Our target is a nitrate ABC transporter ATP-binding protein from Burkholderia.

Target sequence: MFLTPSARVFAEFGTQERKLMFADHLLKHVPLAARIRRVLNERPGHRAPRVRFEQELEDFLSDDAAEETLDAVIDWGRYGEVFSYNDKTEVFSLEDVES

Starting minibinder: SNAERERLLEEALKIYDTGEKILEDPNASKKEALKLAAKAKSAENAIAKFIEENPDLSDEDLWDLKPHKSFLKYIFEQALKKAN

Backbone model:
């Protein structure tokens, strides 16, 4: 008859909890997303240019497919708050991402 | 409605969890992969329909839906790839 602790926490956090769950699934399902996060964590400035990952994809994909793949991963990664991406400089970072 | 939006997103998260189990299992059957694909496509289409039927969605609500729609499409594609 009363809510469990898990159900109450879900009801109170809603959208943010959904983003955290999405981020967990993103990192498990999409190797590129996990690789971007890992590279950013390993770099002293926590930054890496888009071109680094795009060039890796171009070993397996056409230029257009690599661009489309990265654009999708950027959208998912920003929504899930796995990393930040600056559209103007084309640089990934962890500056606005919770640890 | 807000309740229908929440239901769609809840279903998406269930599909991601199921997808993890099936797509990472080398012994998962073709039937299981096709069932996952059908669920993912159906969920993607339901979100698309909800967006079409609710042109007054705020930018925030739309931002909360679109990543799930596209990720469901990705899961669908991975499930079809596993089935074939």
């Amino acid at each position: 008859m009363f809510l469990t602790p898990s159900a109450r926490v879900f009801a109170e956090f809603g959208t943010q909890e959904r983003k955290l769950m999405f981020a967990d699934h993103l990192l498990k399902h999409v190797p590129l997303a996990a690789r971007i996060r890992r590279v950013l964590n390993e770099r002293p400035g926590h930054r890496a240019p888009r071109v680094r990952f795009e060039q890796e994809l171009e070993d397996f994909l056409s230029d257009d497919a690599a661009e489309e793949t990265l654009d999708a991963v950027i959208d998912w990664g920003r929504y899930g708050e796995v990393f930040s991406y600056n559209d103007k400089t084309e640089v990934f970072s962890l500056e606005d991402v919770e640890s | 409605s807000n309740a229908e939006r929440e239901r769609l997103l809840e279903e998406a998260l269930k599909i991601y969890d199921t997808g993890e189990k099936i797509l990472e299992d080398p012994n998962a059957s073709k039937k299981e992969a096709l069932k996952l694909a059908a669920k993912a496509k159906s969920a993607e289409n339901a979100i698309a329909k909800f967006i079409e039927e609710n042109p007054d969605l705020s930018d925030e609500d739309l931002w909360d839906l679109k990543p799930h729609k596209s990720f469901l499409k990705y899961i669908f594609e991975q499930a079809l790839k596993k089935a074939n």

Every structure and outcome here is computed rather than measured.

## Round 1: F71V

We check F71V in silico, and it looks like a major downgrade. On binder helix 3, F71 nestles among the target's F22, H25, L26, H29, V30 and W76. With valine, the binder cannot be placed reliably, probably because such a short side chain cannot fill that space.

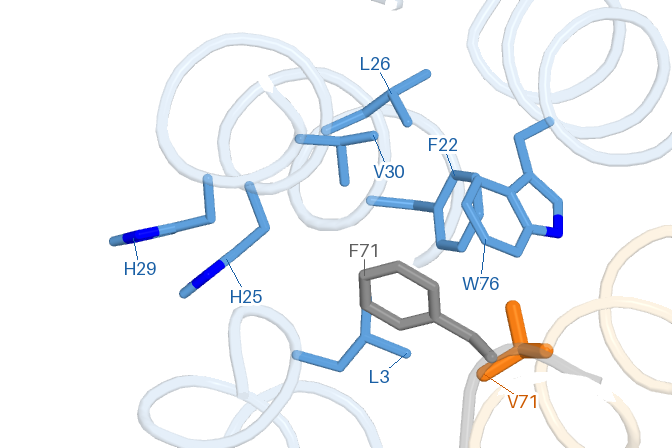
F71V, with the old side chain gray, the new one orange, and target residues including F22, H29 and W76 blue. Throughout, dashed lines are the polar contacts of just the one model drawn; only those that persist from model to model count as bonds in the text.

## Round 2: E20Q

If we apply E20Q, predicted binding stays about flat. On binder helix 1, glutamine still lies against the target's K28 but gives up the salt bridge, so that charge pair seems to add little. We keep glutamate.

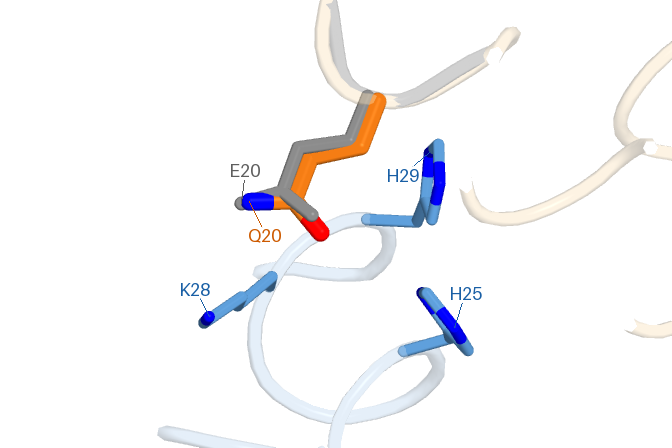
E20Q beside target H25, K28 and H29.

## Round 3: H68I

Per the model, H68I probably lowers affinity sharply. This helix 3 histidine touches the target's F22 and hydrogen-bonds to its Y79. Isoleucine, with no ring or polar group, keeps only nonpolar contact with Y79. The binder's Y16, W63 and D64 also lose interactions, suggesting that histidine helps seat the wider interface.

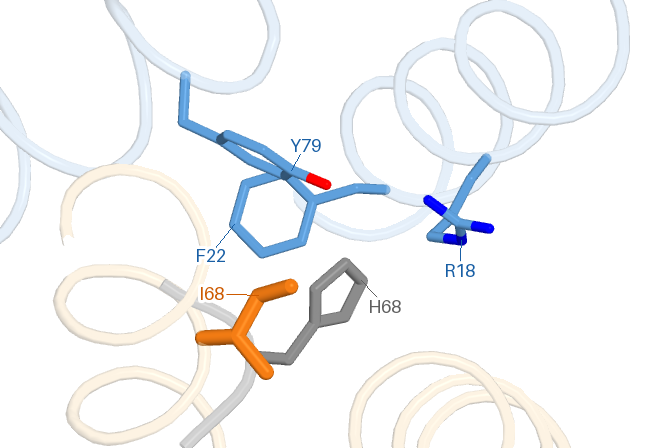
H68I with target R18, F22 and Y79.

## Round 4: D64E

The computed verdict on D64E is improved binding. On helix 3, glutamate preserves the salt bridge to target R18 and the hydrogen bond to target Y79. It also rests against that tyrosine, plausibly thanks to its extra methylene. This becomes our baseline.

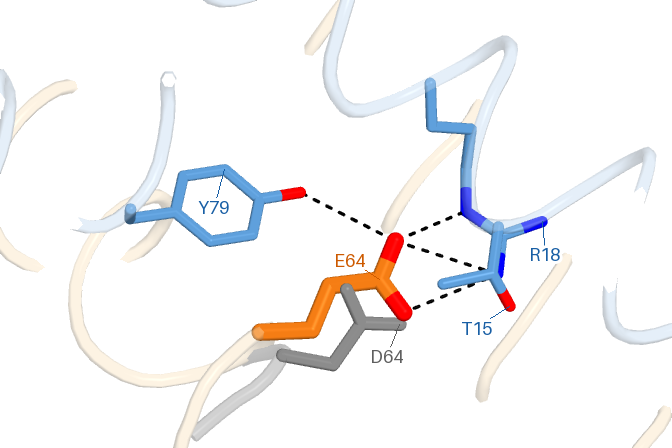
D64E near target T15, R18 and Y79.

## Round 5: L9I

In silico, L9I looks like a wash. Either isomer on helix 1 leans against the target's R18. The hydrogen bond from binder H68 to target Y79 drops out at no evident cost, and the baseline stands.

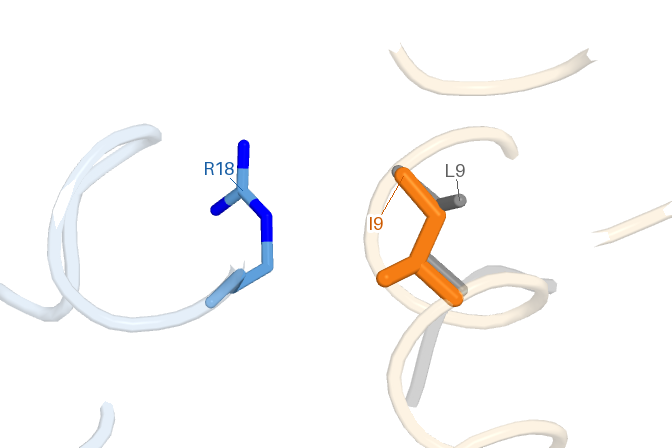
L9I next to target R18.

## Round 6: P67I

Put P67I into the binder, and binding is expected to rise. Proline reaches only the target's Y79, while isoleucine also meets its F22, D75 and W76, although binder F71 slips off target H25. Fuller hydrophobic contact is a likely reason, and removing proline may also steady helix 3. We carry this swap forward.

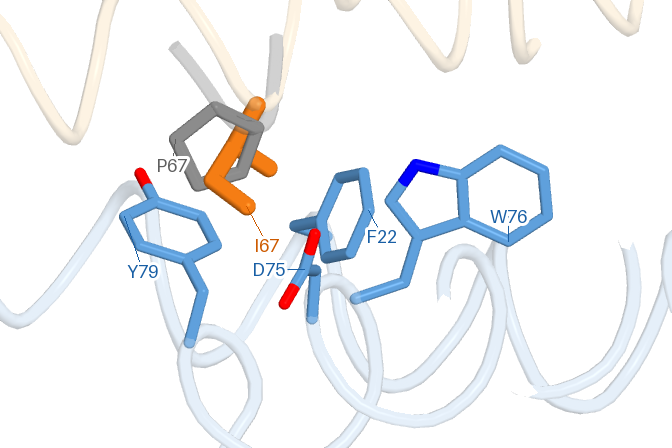
P67I among target F22, D75, W76 and Y79.

## Round 7: Y16L

The model says Y16L probably lowers affinity. On helix 1, both residues touch target F22 and H25 and make a backbone hydrogen bond to target H29, so the local contacts don't explain the drop. Elsewhere, binder L13 gains target F22, while binder H68 loses its hydrogen bond to target Y79.

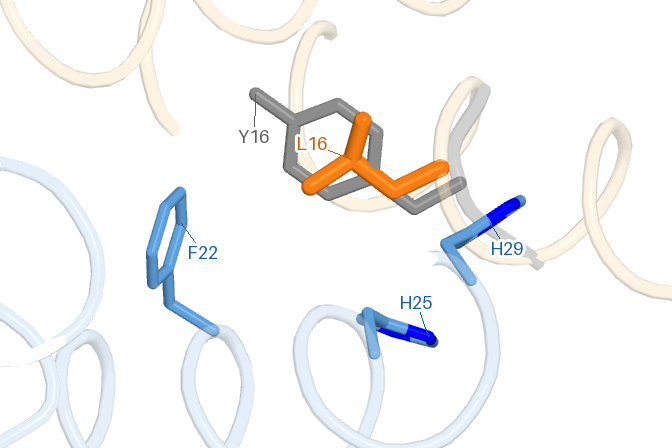
Y16L facing target F22, H25 and H29.

## Round 8: E6Q

For E6Q, the predicted verdict is essentially unchanged binding. In this baseline, E6 on helix 1 only grazes the target's R18, and glutamine does likewise. There seems little to lose by removing the charge, and E6 stays.

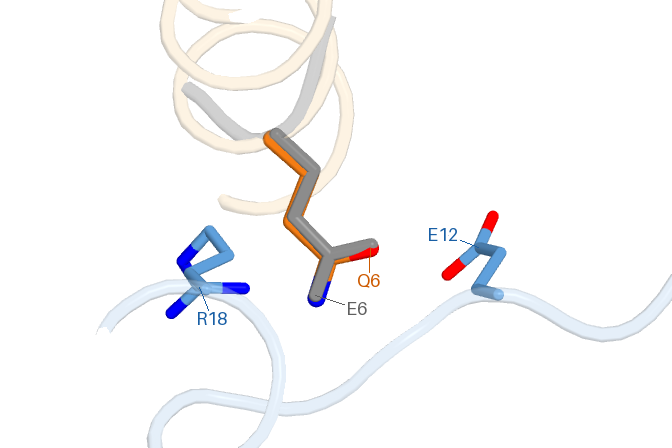
E6Q with target E12 and R18.

## Round 9: W63K

We try W63K computationally, and it comes out about even. The helix 3 tryptophan lies against target R78 and Y79, whereas lysine finds no lasting partner. Apparently even a large ring can touch the target without contributing much. The baseline holds.

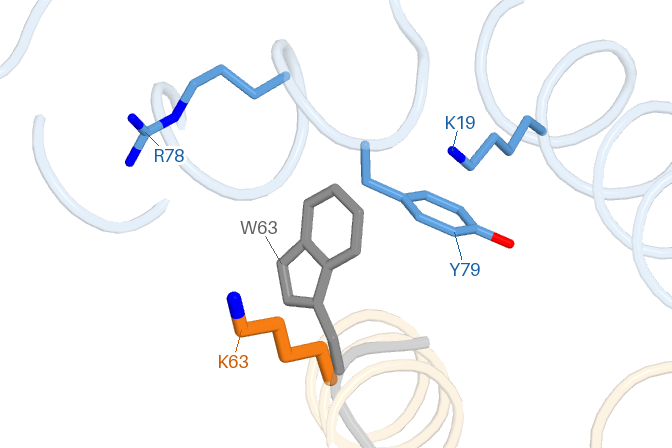
W63K near target K19, R78 and Y79.

## Round 10: I67F

If we make I67F, predicted binding falls steeply. Phenylalanine keeps the target's D75 and Y79 but misses its F22 and W76. Binder W63 loses its contacts too, though binder F71 regains target H25. Isoleucine beats both proline and phenylalanine, so shape probably matters more here than sheer bulk.

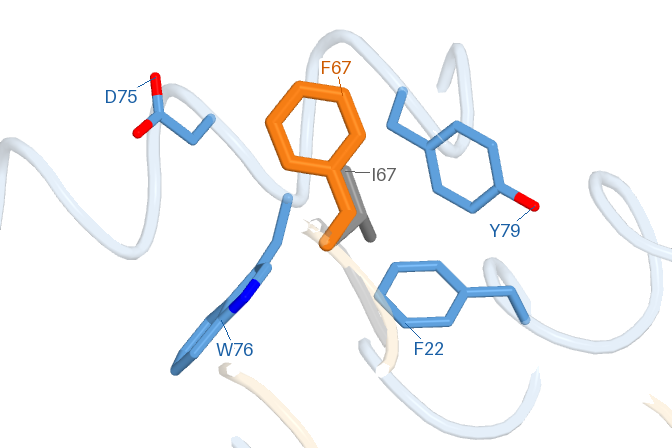
I67F among target F22, D75, W76 and Y79.

## Round 11: Y16H

According to the model, Y16H likely weakens affinity. Histidine keeps target H25 but loses F22 and the backbone bond to H29, and the binder's F71 and I75 also leave H29. With leucine falling short as well, this position seems to prefer tyrosine's larger aromatic surface.

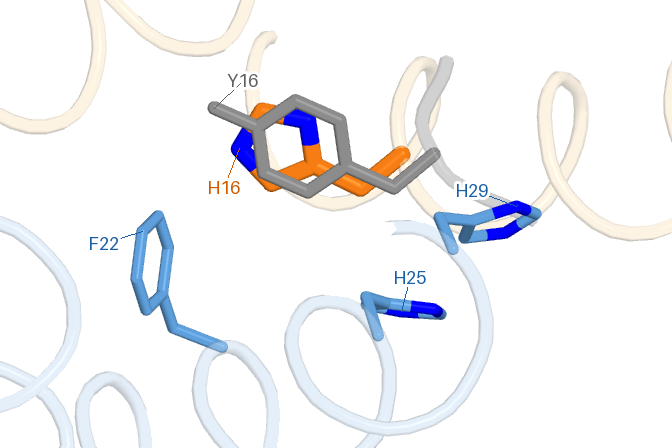
Y16H beside target F22, H25 and H29.

## Round 12: F71I

The modelled verdict on F71I is greatly reduced binding. The baseline's ring contacts target F22, L26, H29, V30 and W76, and with isoleucine no dependable bound arrangement emerges. As with valine, a branched hydrophobic side chain appears to be a poor substitute for a flat ring.

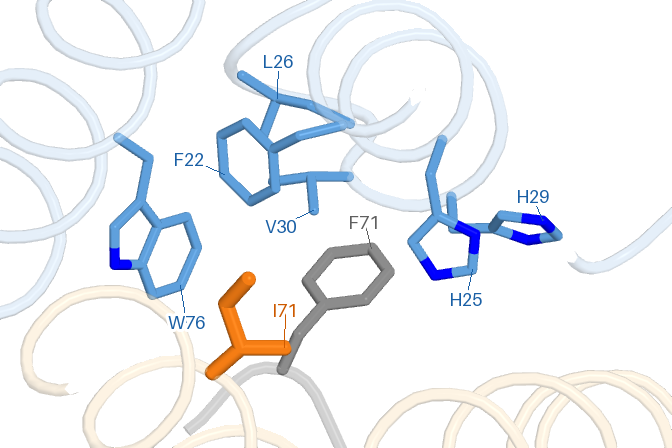
F71I with target F22, L26, H29, V30 and W76.

## Round 13: E64R

Checked in silico, E64R looks like a severe downgrade. Arginine still touches target Y79, but the hydrogen bond goes, and the salt bridge to target R18 gives way to neighbouring positive charges. Repulsion is a likely contributor. Among other shifts, binder E10 picks up a bridge to R18, without rescuing the design.

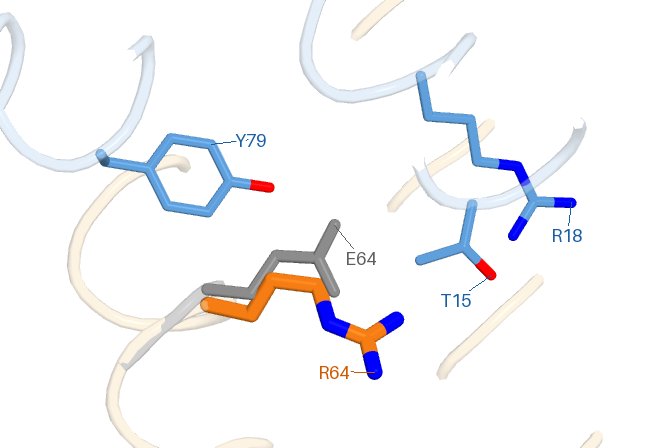
E64R near target T15, R18 and Y79.

## Round 14: E20F

With E20F applied, predicted binding goes up. Position 20 leaves target K28 and sets its ring against target H29, which binder E24 now touches and hydrogen-bonds to. These gains seem to outweigh the losses: binder Y16's backbone bond to H29, and binder F71's contacts with target L26 and H29. This is our new baseline.

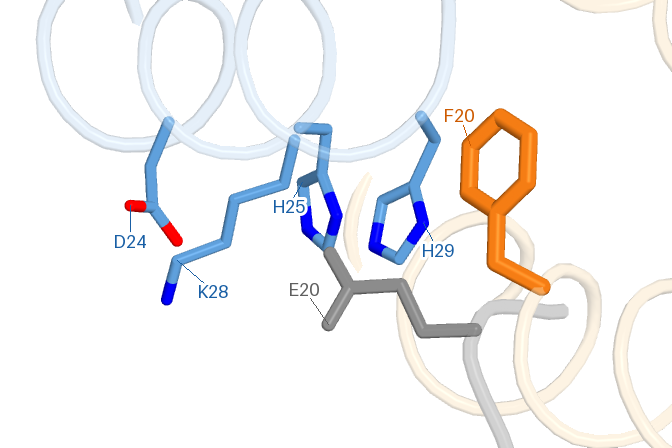
E20F alongside target H25, K28 and H29.

## Round 15: W63D

Per the model, W63D probably leaves affinity about where it is. Aspartate gives up tryptophan's contacts with target R78 and Y79 and forms no stable replacement. Either charge is tolerated here, which again suggests a peripheral position. We keep tryptophan.

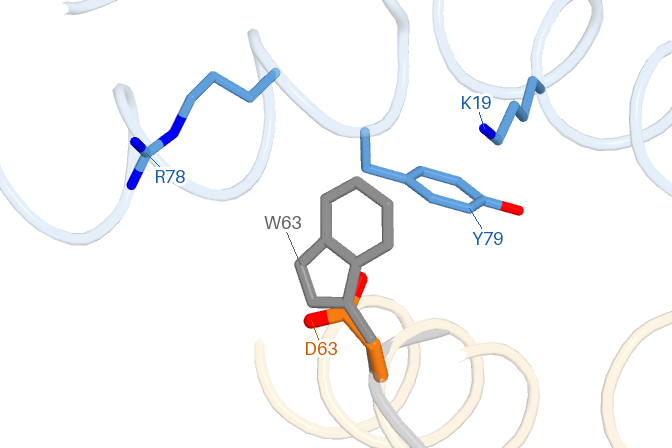
W63D with target K19, R78 and Y79.

## Round 16: F71W

The computed verdict on F71W is much weaker binding. Tryptophan retains target F22, V30 and W76 and adds H25 and L26, while binder Y74 loses target V30. Those contacts alone don't explain so large a fall. Perhaps the bigger ring strains a site that valine and isoleucine underfill.

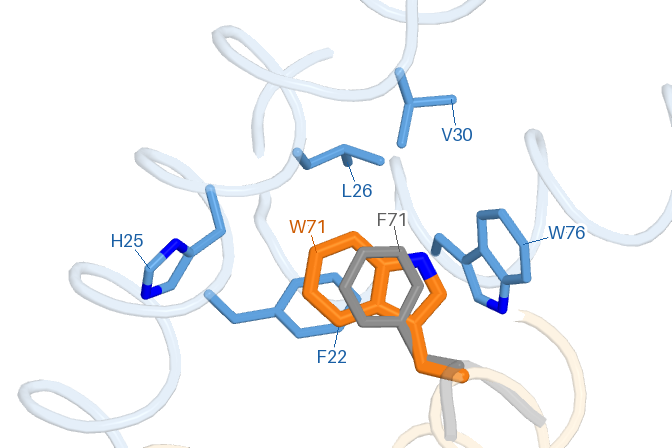
F71W among target F22, H25, L26, V30 and W76.

## Round 17: L13M

Run in silico, L13M looks like a draw. On helix 1, methionine stays against target M21 but lets go of target R18, which forms a salt bridge with binder E6. The changes may offset each other, and leucine remains.

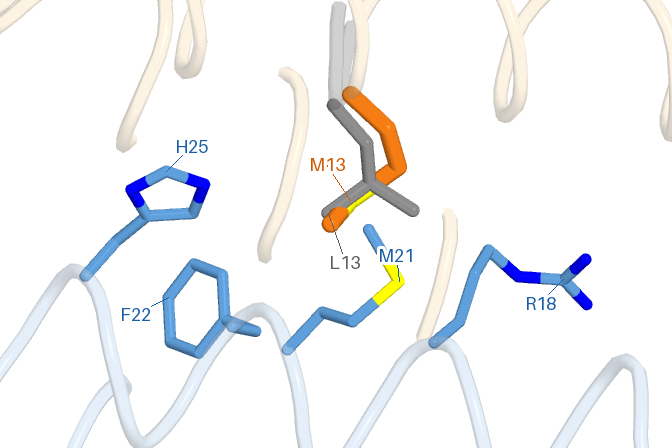
L13M facing target R18, M21, F22 and H25.

## Round 18: W63Y

If we swap in W63Y, binding is expected to stay roughly level. Tyrosine loses target R78 but still lies against target Y79 and adds a hydrogen bond to its backbone. That exchange brings no clear benefit, so the baseline is unchanged.

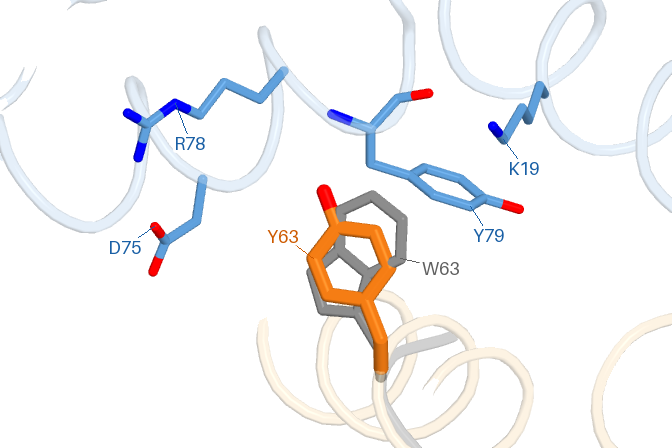
W63Y near target D75, R78 and Y79.

## Round 19: E24D

The model suggests E24D does little to affinity. The shorter acid on helix 1 keeps the hydrogen bond to target H29 but no longer rests against it, while binder F20 gains target H25. Side-chain length seems to matter little between these acids, and we keep glutamate.

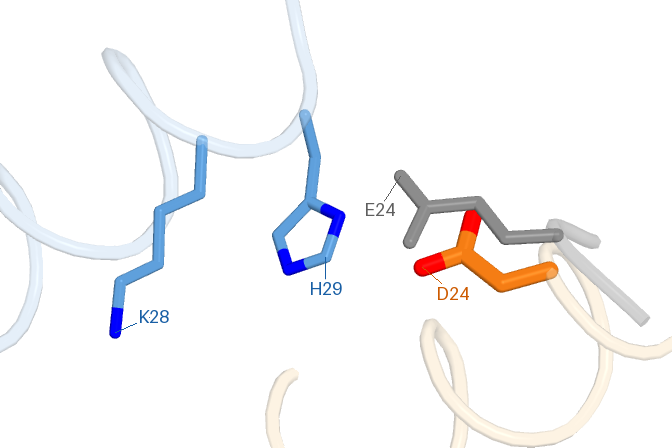
E24D beside target K28 and H29.

## What this target wants

The best design carries D64E, P67I and E20F. It is predicted to bind far better than the start, with a confidently modelled interface.

Final sequence: SNAERERLLEEALKIYDTGFKILEDPNASKKEALKLAAKAKSAENAIAKFIEENPDLSDEDLWELKIHKSFLKYIFEQALKKAN

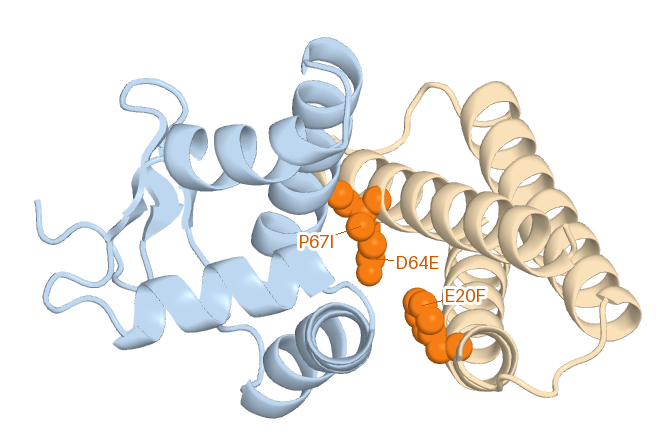
The final complex, with the target pale blue, the binder pale orange, and the side chains changed by E20F, D64E and P67I as orange spheres.

So what should you take away? The predictions favor a binder whose helix 3 fits closely against the target's aromatic F22, W76 and Y79. That means phenylalanine at binder position 71, isoleucine at 67, and histidine, a ring that can hydrogen-bond, at 68. At 64 they favor an acid, preferably glutamate, linking the target's R18 and Y79.

On binder helix 1, they favor tyrosine at 16 against target F22 and H25, and phenylalanine at 20 against target H29, with either acid at 24. Binder positions 6, 9, 13 and especially 63 tolerate the swaps tried.

The predictions argue against a positive charge at 64, isoleucine at 68, smaller side chains at 16 or 71, and extra bulk such as phenylalanine at 67 or tryptophan at 71. At the heart of this interface, fit appears to count for more than how much of the target a side chain touches.